# Side-chain replacements in a nanobody against a TLDc domain-containing protein

Target, a TLDc domain-containing protein from Ovalentaria (possibly one domain of it): IILSHLLIASTNKLFFFQVFGAFCSDPFRVSKYCYGTGETFLFSFNPDFQQYRWSGENSYFVSGNWESLQIGGGGGGFALWLDADLYHGASFSCPTFHNAPLSTHEDFIVQDVEVWTVQN

Starting nanobody (VHH): QWQLVESGGGLVQAGGSLRLSCTASGFTYGVAIMGWYRQTAGNEREWVAFIISSGMAAYADSVKGRFTISRDNAKNTVYLQMNSLKPEDTAVYYCATVAFERGPSYYFEYYWGQGTPVTVSS

This is the structural model for those sequences.
């Protein structure tokens, strides 16, 4: 099984370092349909560590297309969104994870992206 | 079994320098973030610095400009170079890491070393 996760760091004008992201049960890919499972979760370090597990309310775990990657959904929000260039992102609370926004501001500029693969 | 082994603490005069190190081993899926916290008697642990595998680092305001964190991914070792030390830097310094784990499902878990004492005399 090949699994992926994402670590994102961003910096705001107040010199705060923010690290957050998601573990996804599926490799990130372009697809017509949402994918992933309830093993998908979110995390943040600001600098206190937080994890947000699946709420059970919906199954909108991951959606990826040529223009963006989205994690979480429902209620007009999503937990994490990144554009195709991995330059601009956004975070809101959403029903999928009952998460707080992962970033201090709803919109953020990506400083660094790491993708890790975990094999069993 | 996992281990976090700290070293480099000790007694130093104000204005001096120390270099702490911490080596992680036994983490099945590797470590995502490595860093340092510190604790004085009677207080909660205070975050000092973190570094991710790419080398991007963040610091508490109280240590910016004086402390530098770095990481050797090949050795799973994190370093904290502490310069211009002040008596208020006196504390037990804890290596911390966040590692990917599996129980019934996958999760991140926080791990702490045993701590290494640093005393800065005036």
């Amino acid at each position: 099984i090949i699994l992926s996760h994402l670590l994102i760091a961003s910096t705001n004008k107040l010199f705060f370092f923010q690290v957050f992201g998601a573990f996804c049960s599926d490799p990130f890919r372009v697809s017509k349909y949402c994918y992933g499972t309830g093993e998908t979760f979110l995390f943040s370090f600001n600098p206190d560590f937080q994890q947000y597990r699946w709420s059970g309310e919906n199954s909108y775990f991951v959606s990826g297309n040529w223009e963006s990657l989205q994690i979480g959904g429902g209620g007009g929000g999503f937990a994490l969104w990144l554009d195709a260039d991995l330059y601009h992102g956004a975070s809101f609370s959403c029903p999928t994870f009952h998460n707080a926004p992962l970033s201090t501001h709803e919109d953020f500029i990506v400083q660094d992206v790491e993708v890790w693969t975990v094999q069993n | 079994q996992w281990q976090l082994v700290e070293s480099g603490g000790g007694l130093v005069q104000a204005g001096g320098s120390l270099r702490l190190s911490c080596t992680a081993s036994g983490f099945t899926y590797g470590v995502a973030i490595m860093g340092w916290y510190r604790q004085t008697a009677g207080n909660e642990r205070e975050w000092v610095a973190f570094i991710i595998s790419s080398g991007m680092a963040a610091y508490a305001d109280s240590v910016k400009g004086r402390f530098t964190i770095s990481r050797d991914n090949a050795k799973n070792t994190v370093y904290l170079q502490m310069n211009s030390l002040k008596p208020e830097d006196t504390a037990v310094y804890y290596c911390a890491t966040v590692a990917f784990e599996r129980g019934p499902s996958y999760y991140f878990e926080y791990y702490w070393g045993q701590g290494t004492p640093v005393t800065v005399s005036s």

The site lay mostly on the target's strands. It combined a hydrophobic surface, including Phe17, Val19, Phe23, Phe41, Phe43, Phe45, Phe49 and Val118, with an acidic pair, Asp112 and Glu114. The binder's CDR2 met the acids, Phe17 and Val19, while CDR3 covered the other phenylalanines with help from CDR1. Numbering is sequential along each chain and follows no antibody scheme.

All structures and outcomes here were computed, with no experiment behind them. Each design was built on and compared with the reference, meaning the best design up to that point.

## Ser54 to Ile

Consider Ser54 to Ile: relative to the starting design, predicted affinity was lowered. This CDR2 serine had hydrogen bonded to target Asp112 and Glu114, and its backbone also bonded to Glu114. The variant could not be placed reliably, so any explanation is an inference, but a β-branched side chain may have fitted poorly here. Ser54 stayed.

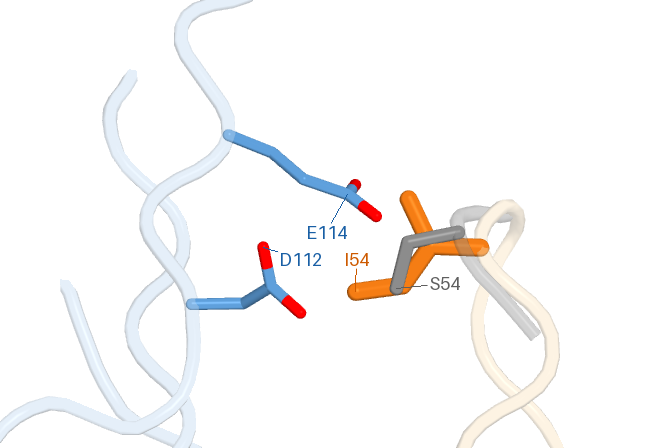
Ser54 to Ile beside target Asp112 and Glu114, with the old side chain gray, the new one orange and target residues blue. Dashes in these pictures mark polar contacts in a single prediction; the text goes by what most predictions agree on, which may be fewer bonds.

## Ser53 to His and Phe108 to Leu

With Ser53 to His and Phe108 to Leu, the binder was predicted to grip the target about the same. In CDR2, histidine gave up the serine's hydrogen bond to target Glu114. In CDR3, leucine kept the packing against target Phe41, Phe43 and Phe49 and the backbone bond to Gln51, suggesting that this patch did not need an aromatic partner. The reference was unchanged.

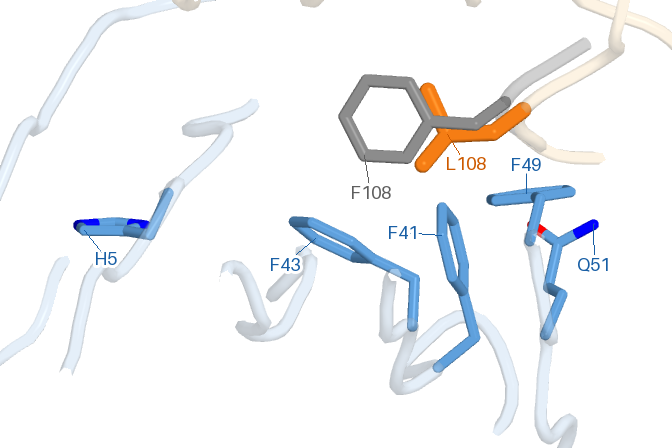
Phe108 to Leu among target Phe41, Phe43, Phe49 and Gln51.

## Arg102 to Glu and Tyr106 to Glu

Modelled binding under Arg102 to Glu and Tyr106 to Glu was severely impaired. In CDR3, Arg102 had made no lasting contact, but Tyr106 had rested on target Phe23 and Val118, its backbone bonded to Arg53. No dependable pose emerged. Putting a charge against that hydrophobic surface was a plausible cause, though the replacements were not separated. Both were dropped.

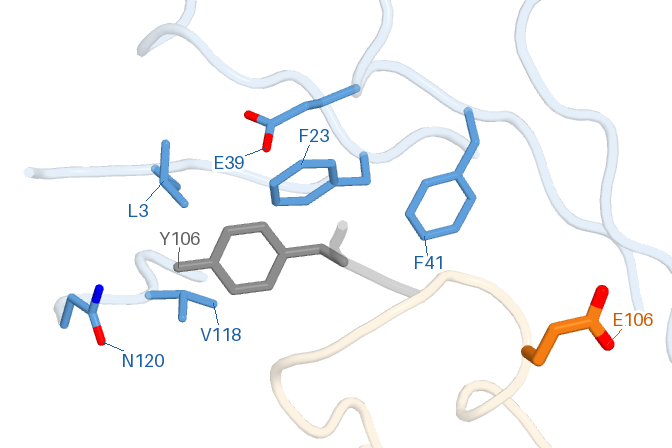
Tyr106 to Glu, overlaid on the reference pose, near target Phe23, Glu39, Phe41 and Val118.

## Ala32 to Val and Tyr107 to Gly

Upon changing Ala32 to Val and Tyr107 to Gly, the complex was predicted to form about as readily. CDR1 position 32 traded a glancing contact with target Trp116 for one with His5. CDR3 position 107 only brushed target Phe41, Gln51 and Arg53 with or without its ring, which may explain the tolerance. Binder Tyr106 gained packing against target Glu39 and Phe41, but the reference stood.

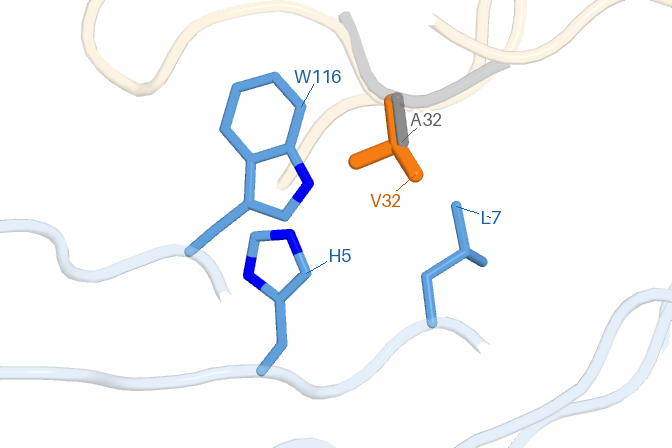
Ala32 to Val near target His5, Leu7 and Trp116.

## Arg102 to Ser and Pro104 to His

In this model, Arg102 to Ser with Pro104 to His appeared to leave the binder worse at binding. Neither CDR3 residue had done much directly: Arg102 had no stable partner and Pro104 grazed target Glu39. Those contacts did not explain the loss, and the new pose was uncertain. Proline may have helped shape the loop. Neither replacement was kept.

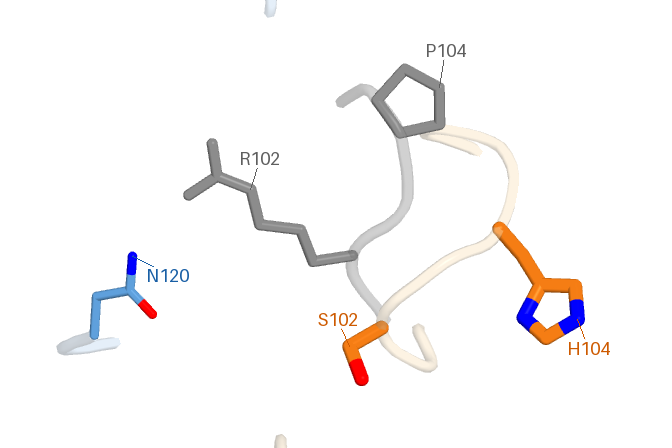
Arg102 to Ser and Pro104 to His, overlaid on the reference pose, with target Asn120.

## Ile52 to Tyr and Ser105 to Thr

For Ile52 to Tyr with Ser105 to Thr, predicted affinity fell far below that of the reference. Ile52 in CDR2 had packed against target Val19, while Ser105 in CDR3 had touched target Glu39 and hydrogen bonded to Arg53. The variant had no trustworthy pose and was discarded. Tyrosine may have been too bulky, although threonine could have shared the blame.

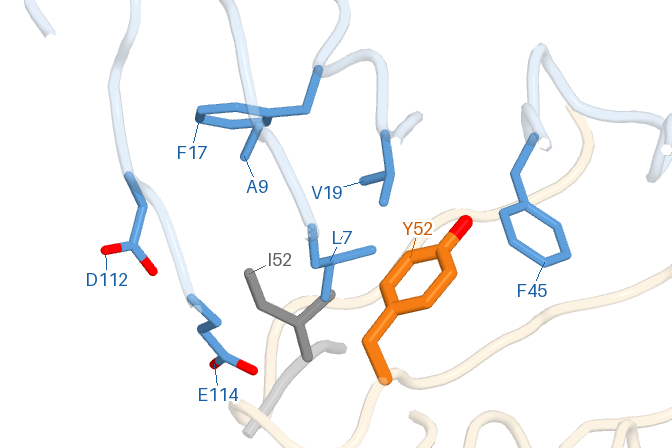
Ile52 to Tyr among target Phe17, Val19, Asp112 and Glu114.

## Ala58 to Gly and Phe108 to Leu

With Ala58 to Gly and Phe108 to Leu, the binder was predicted to grip better. Position 58 in CDR2 largely withdrew from target Phe17, Leu108 again preserved the phenylalanine's contacts, and binder Phe100 lost its packing against target Val118. None of this accounted for the gain, and neither replacement was tested alone. Both were carried into the new reference.

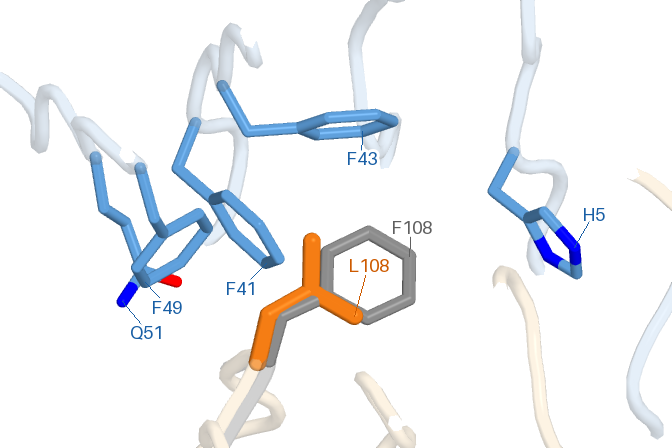
Phe108 to Leu against target Phe41, Phe43 and Phe49, with His5 and Gln51.

## Ile52 to Arg and Ser54 to Asn

Computed binding under Ile52 to Arg and Ser54 to Asn was greatly impaired. In the reference, Ile52 lay against target Leu7, Val19, Asp112 and Glu114, and Ser54 bonded to both acids. The variant could not be positioned with confidence. Despite the nearby negative charges, arginine may have been too long and polar for this partly hydrophobic spot; the asparagine's share was unknown. Both were rejected.

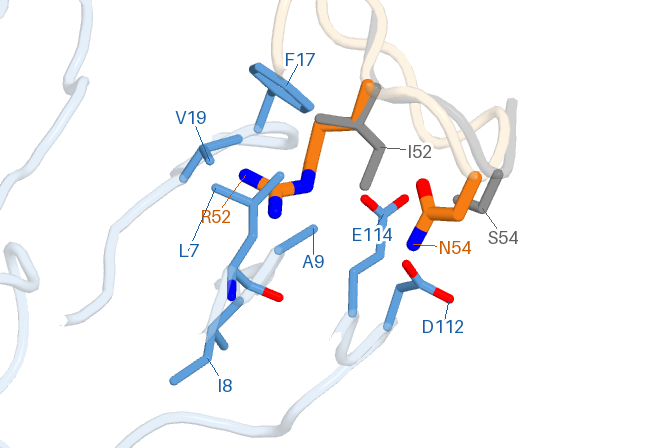
Ile52 to Arg and Ser54 to Asn, overlaid on the reference pose, near target Leu7, Val19, Asp112 and Glu114.

## Ile33 to Leu and Tyr107 to Asp

Upon changing Ile33 to Leu and Tyr107 to Asp, the modelled complex formed less readily. Asp107 made a salt bridge with target Arg53, which the tyrosine had only skimmed. In CDR1, however, Ile33 had reached target Val19 and Phe45, and leucine kept only Phe45. The lost packing may have outweighed the charge pair, since salt bridges often repay little beyond the cost of shedding water. The reference held.

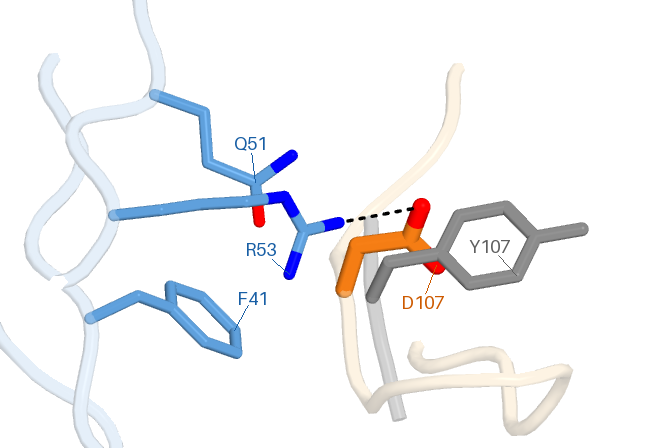
Tyr107 to Asp beside target Phe41, Gln51 and Arg53.

## Val31 to Ile and Tyr110 to Met

In this model, Val31 to Ile with Tyr110 to Met appeared to make the binder better at binding. Ile31 in CDR1 just reached target Trp116, where valine had no regular contact. Met110 in CDR3 packed against target Phe45 as well as the tyrosine's partner, Phe49. Binder Val98 also gained target Phe49, while binder Tyr106 lost its backbone bond to target Arg53. Flexible methionine may have fitted the aromatic surface better, but the credit belonged to the pair, which became part of the reference.

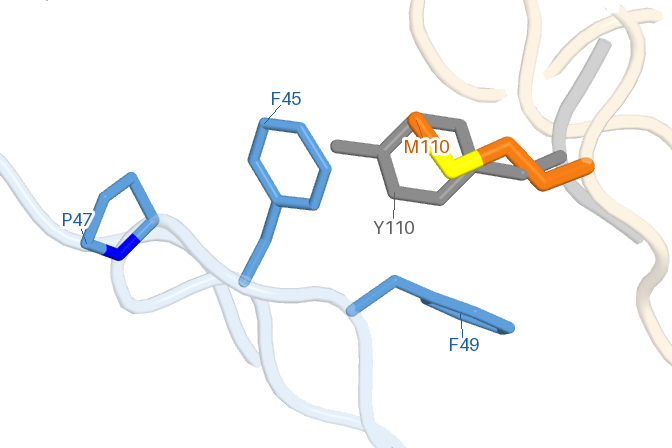
Tyr110 to Met near target Phe45, Pro47 and Phe49.

## Ser105 to Ala and Tyr107 to Ala

Consider Ser105 to Ala with Tyr107 to Ala: predicted affinity was neither raised nor lowered. Position 105 stopped packing against target Glu39, and position 107 against target Arg53. Between them, binder Tyr106 lost target Val118 but picked up Glu39 and the backbone bond to Arg53, perhaps compensating. Neither alanine was kept.

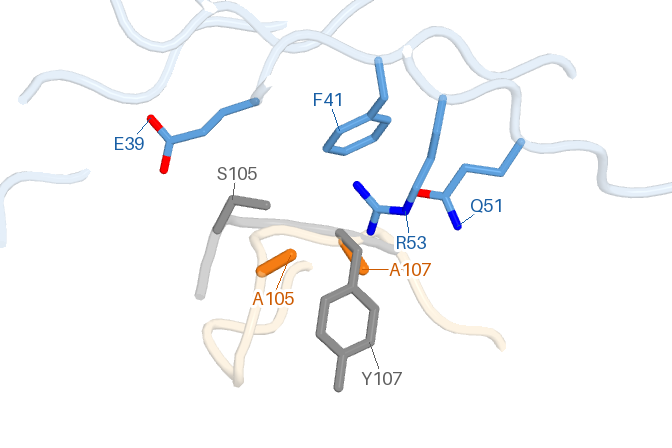
Ser105 to Ala and Tyr107 to Ala with target Glu39, Phe41, Gln51 and Arg53.

## Ser54 to Gly

With Ser54 to Gly, the binder's computed grip was about the same. The side-chain hydrogen bonds to target Asp112 and Glu114 disappeared, while the backbone bond to Glu114 survived. The hydroxyl apparently added little, perhaps because water served the acids equally well. The reference kept serine.

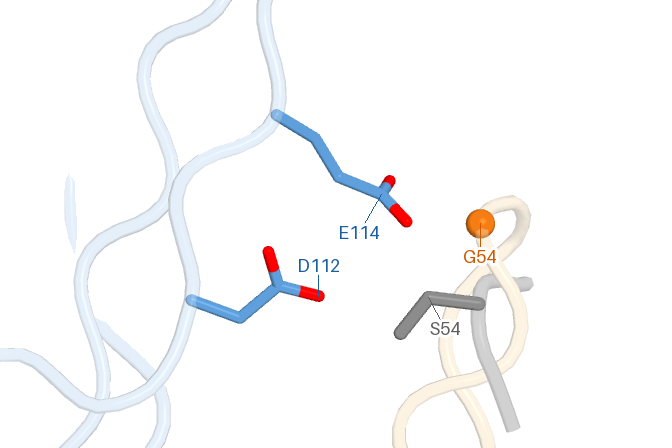
Ser54 to Gly beside target Asp112 and Glu114.

## Ser54 to Tyr

Predicted binding under Ser54 to Tyr was preserved. Tyrosine lost the serine's hydrogen bonds and only grazed target Glu114. Binder Ile52 gained target Ile8, binder Met56 traded target Gln111 for Glu114, and binder Tyr106 left target Val118. Size alone therefore seemed unlikely to explain the earlier Ile54 result, although that arose in a different reference. Tyrosine was not adopted.

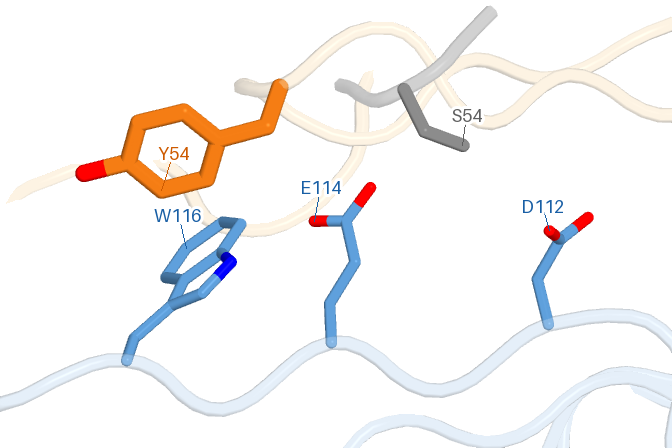
Ser54 to Tyr near target Asp112, Glu114 and Trp116.

## Tyr59 to Phe and Arg102 to Trp

Upon changing Tyr59 to Phe and Arg102 to Trp, the complex was expected to form about as readily. Position 59 in CDR2 had no consistent contact in either form, and Trp102 made only a faint new one with target Asn120. Both seemed too peripheral to matter much, and the reference remained.

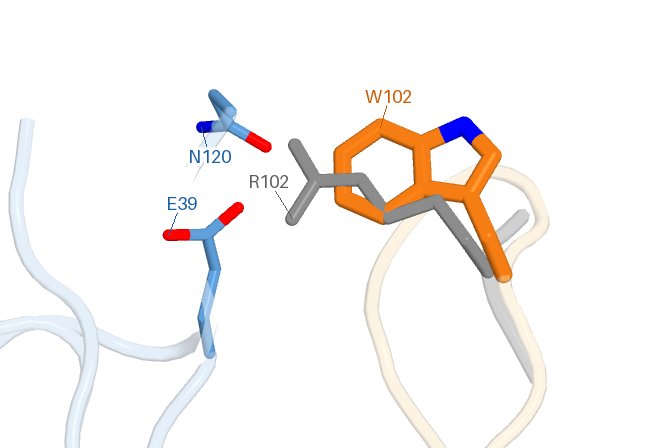
Arg102 to Trp near target Glu39 and Asn120.

## Ser53 to Phe

In this model, Ser53 to Phe appeared to leave the binder no better or worse at binding. The side-chain hydrogen bond to target Glu114 gave way to a backbone one, and the ring settled against target Trp116. It looked like an even exchange, and serine stayed.

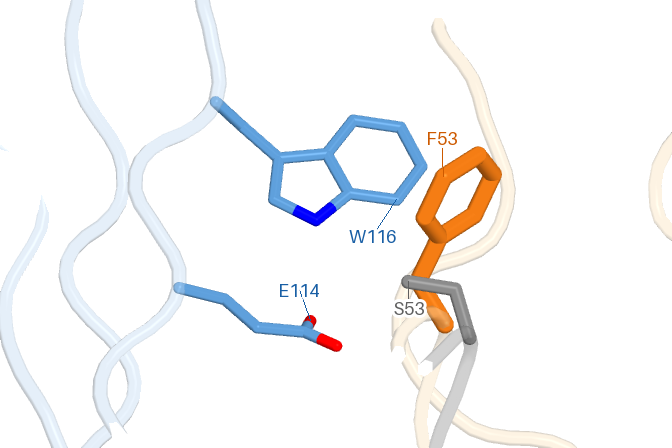
Ser53 to Phe beside target Glu114 and Trp116.

## Phe100 to Leu

For Phe100 to Leu, predicted affinity rose far above that of the reference. This CDR3 phenylalanine had contacted target Leu6, Phe23 and Trp116. Leucine packed against target Val118 instead, and binder Tyr106 gained a hydrogen bond to the backbone of target Gln119. As the only replacement, Leu100 earned the credit and entered the reference. The smaller hydrophobic side chain may have let the loop seat more comfortably.

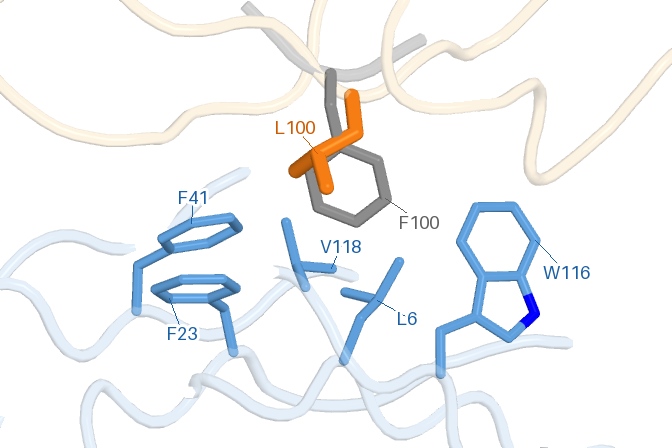
Phe100 to Leu among target Leu6, Phe23, Phe41, Trp116 and Val118.

## Ala32 to Gly and Gly58 to Ala

With Ala32 to Gly and Gly58 to Ala, the binder was predicted to grip worse. Position 32 lost its packing against target Trp116, while Ala58 regained target Phe17. Binder Tyr29 and Ile31 added hydrophobic contacts, but hydrogen bonds vanished from binder Ser54 to the acidic pair and from framework Tyr37 to the backbone of target Pro47. Such scattered changes suggested a shift in seating, which either replacement could have caused. Neither was retained.

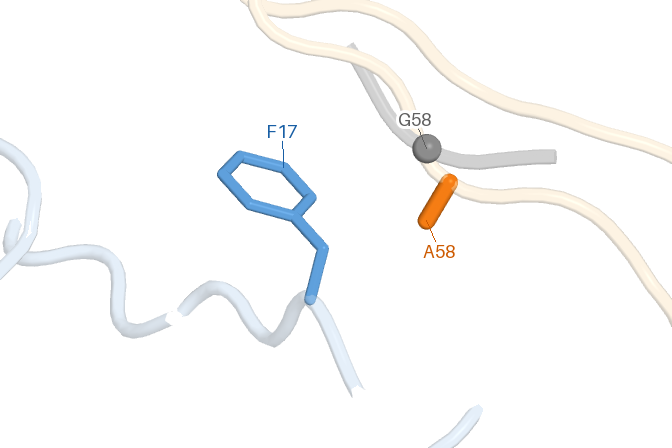
Gly58 to Ala beside target Phe17.

## Gly30 to Pro

Modelled binding under Gly30 to Pro was impaired. Proline in CDR1 lay against target Trp116, which glycine had scarcely reached. Binder Trp47, Leu100 and Tyr106 also gained contacts, while binder Met56 lost target Phe17. These changes did not readily explain the decline; proline may have restricted a backbone that needed glycine's freedom. Gly30 stayed.

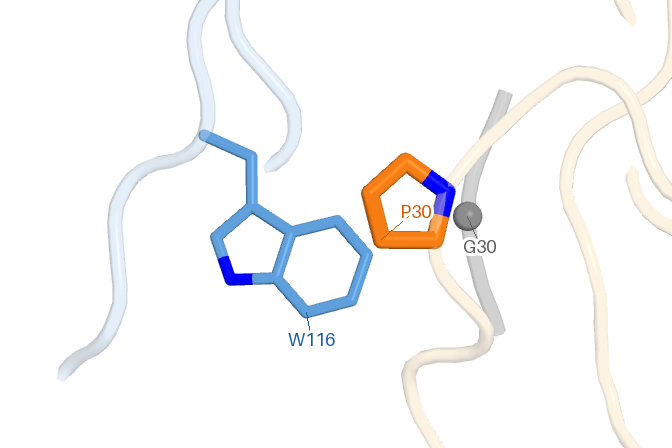
Gly30 to Pro beside target Trp116.

## The resulting design and what the target favored

The best design carried Val31 to Ile, Ala58 to Gly, Phe100 to Leu, Phe108 to Leu and Tyr110 to Met. It was predicted to bind far better than the start, with a confidently modelled interface.

Its sequence: QWQLVESGGGLVQAGGSLRLSCTASGFTYGIAIMGWYRQTAGNEREWVAFIISSGMAGYADSVKGRFTISRDNAKNTVYLQMNSLKPEDTAVYYCATVALERGPSYYLEMYWGQGTPVTVSS

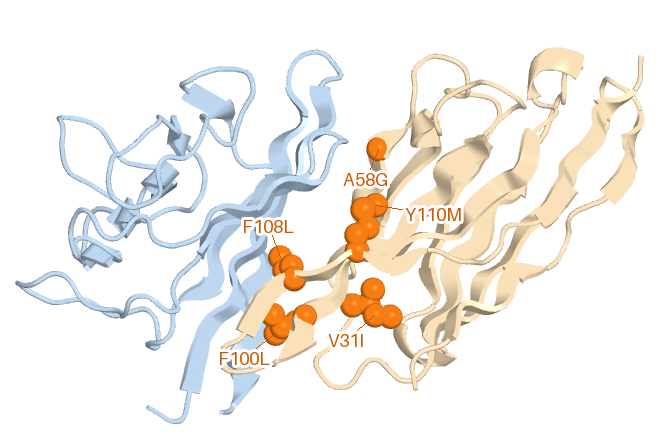
The whole final complex, with the target pale blue, the binder pale orange and side chains differing from the start as orange spheres.

The predictions favored medium-sized, nonaromatic hydrophobic side chains at several CDR3 positions: Leu100 on target Val118, Leu108 on target Phe41, Phe43 and Phe49, and Met110 on target Phe49. Only the benefit of Leu100 was isolated. They also favored keeping binder Tyr106 against target Phe23, Val118 and Gln119.

Elsewhere, binder Ile33, Tyr37, Phe50, Ile52 and Met56 covered target Phe17, Val19 and Phe45, with binder Trp47 on target Pro47 and a small Ala32 on target Trp116. Binder Ser53 and Ser54 supplied hydrogen bonds at the acidic pair, yet each accepted quite different side chains. Binder positions 59, 102 and 107 also tolerated some changes.

The predictions argued directly against Ile at binder position 54 and Pro at 30. From paired replacements only, they also cautioned against a bulky or charged residue at 52, an acid at 106, Leu at 33, losing Pro104, and Gly32 together with Ala58. Overall, they favored hydrophobic side chains that fitted the target's aromatic surface, and an extra contact or salt bridge did not reliably improve predicted binding.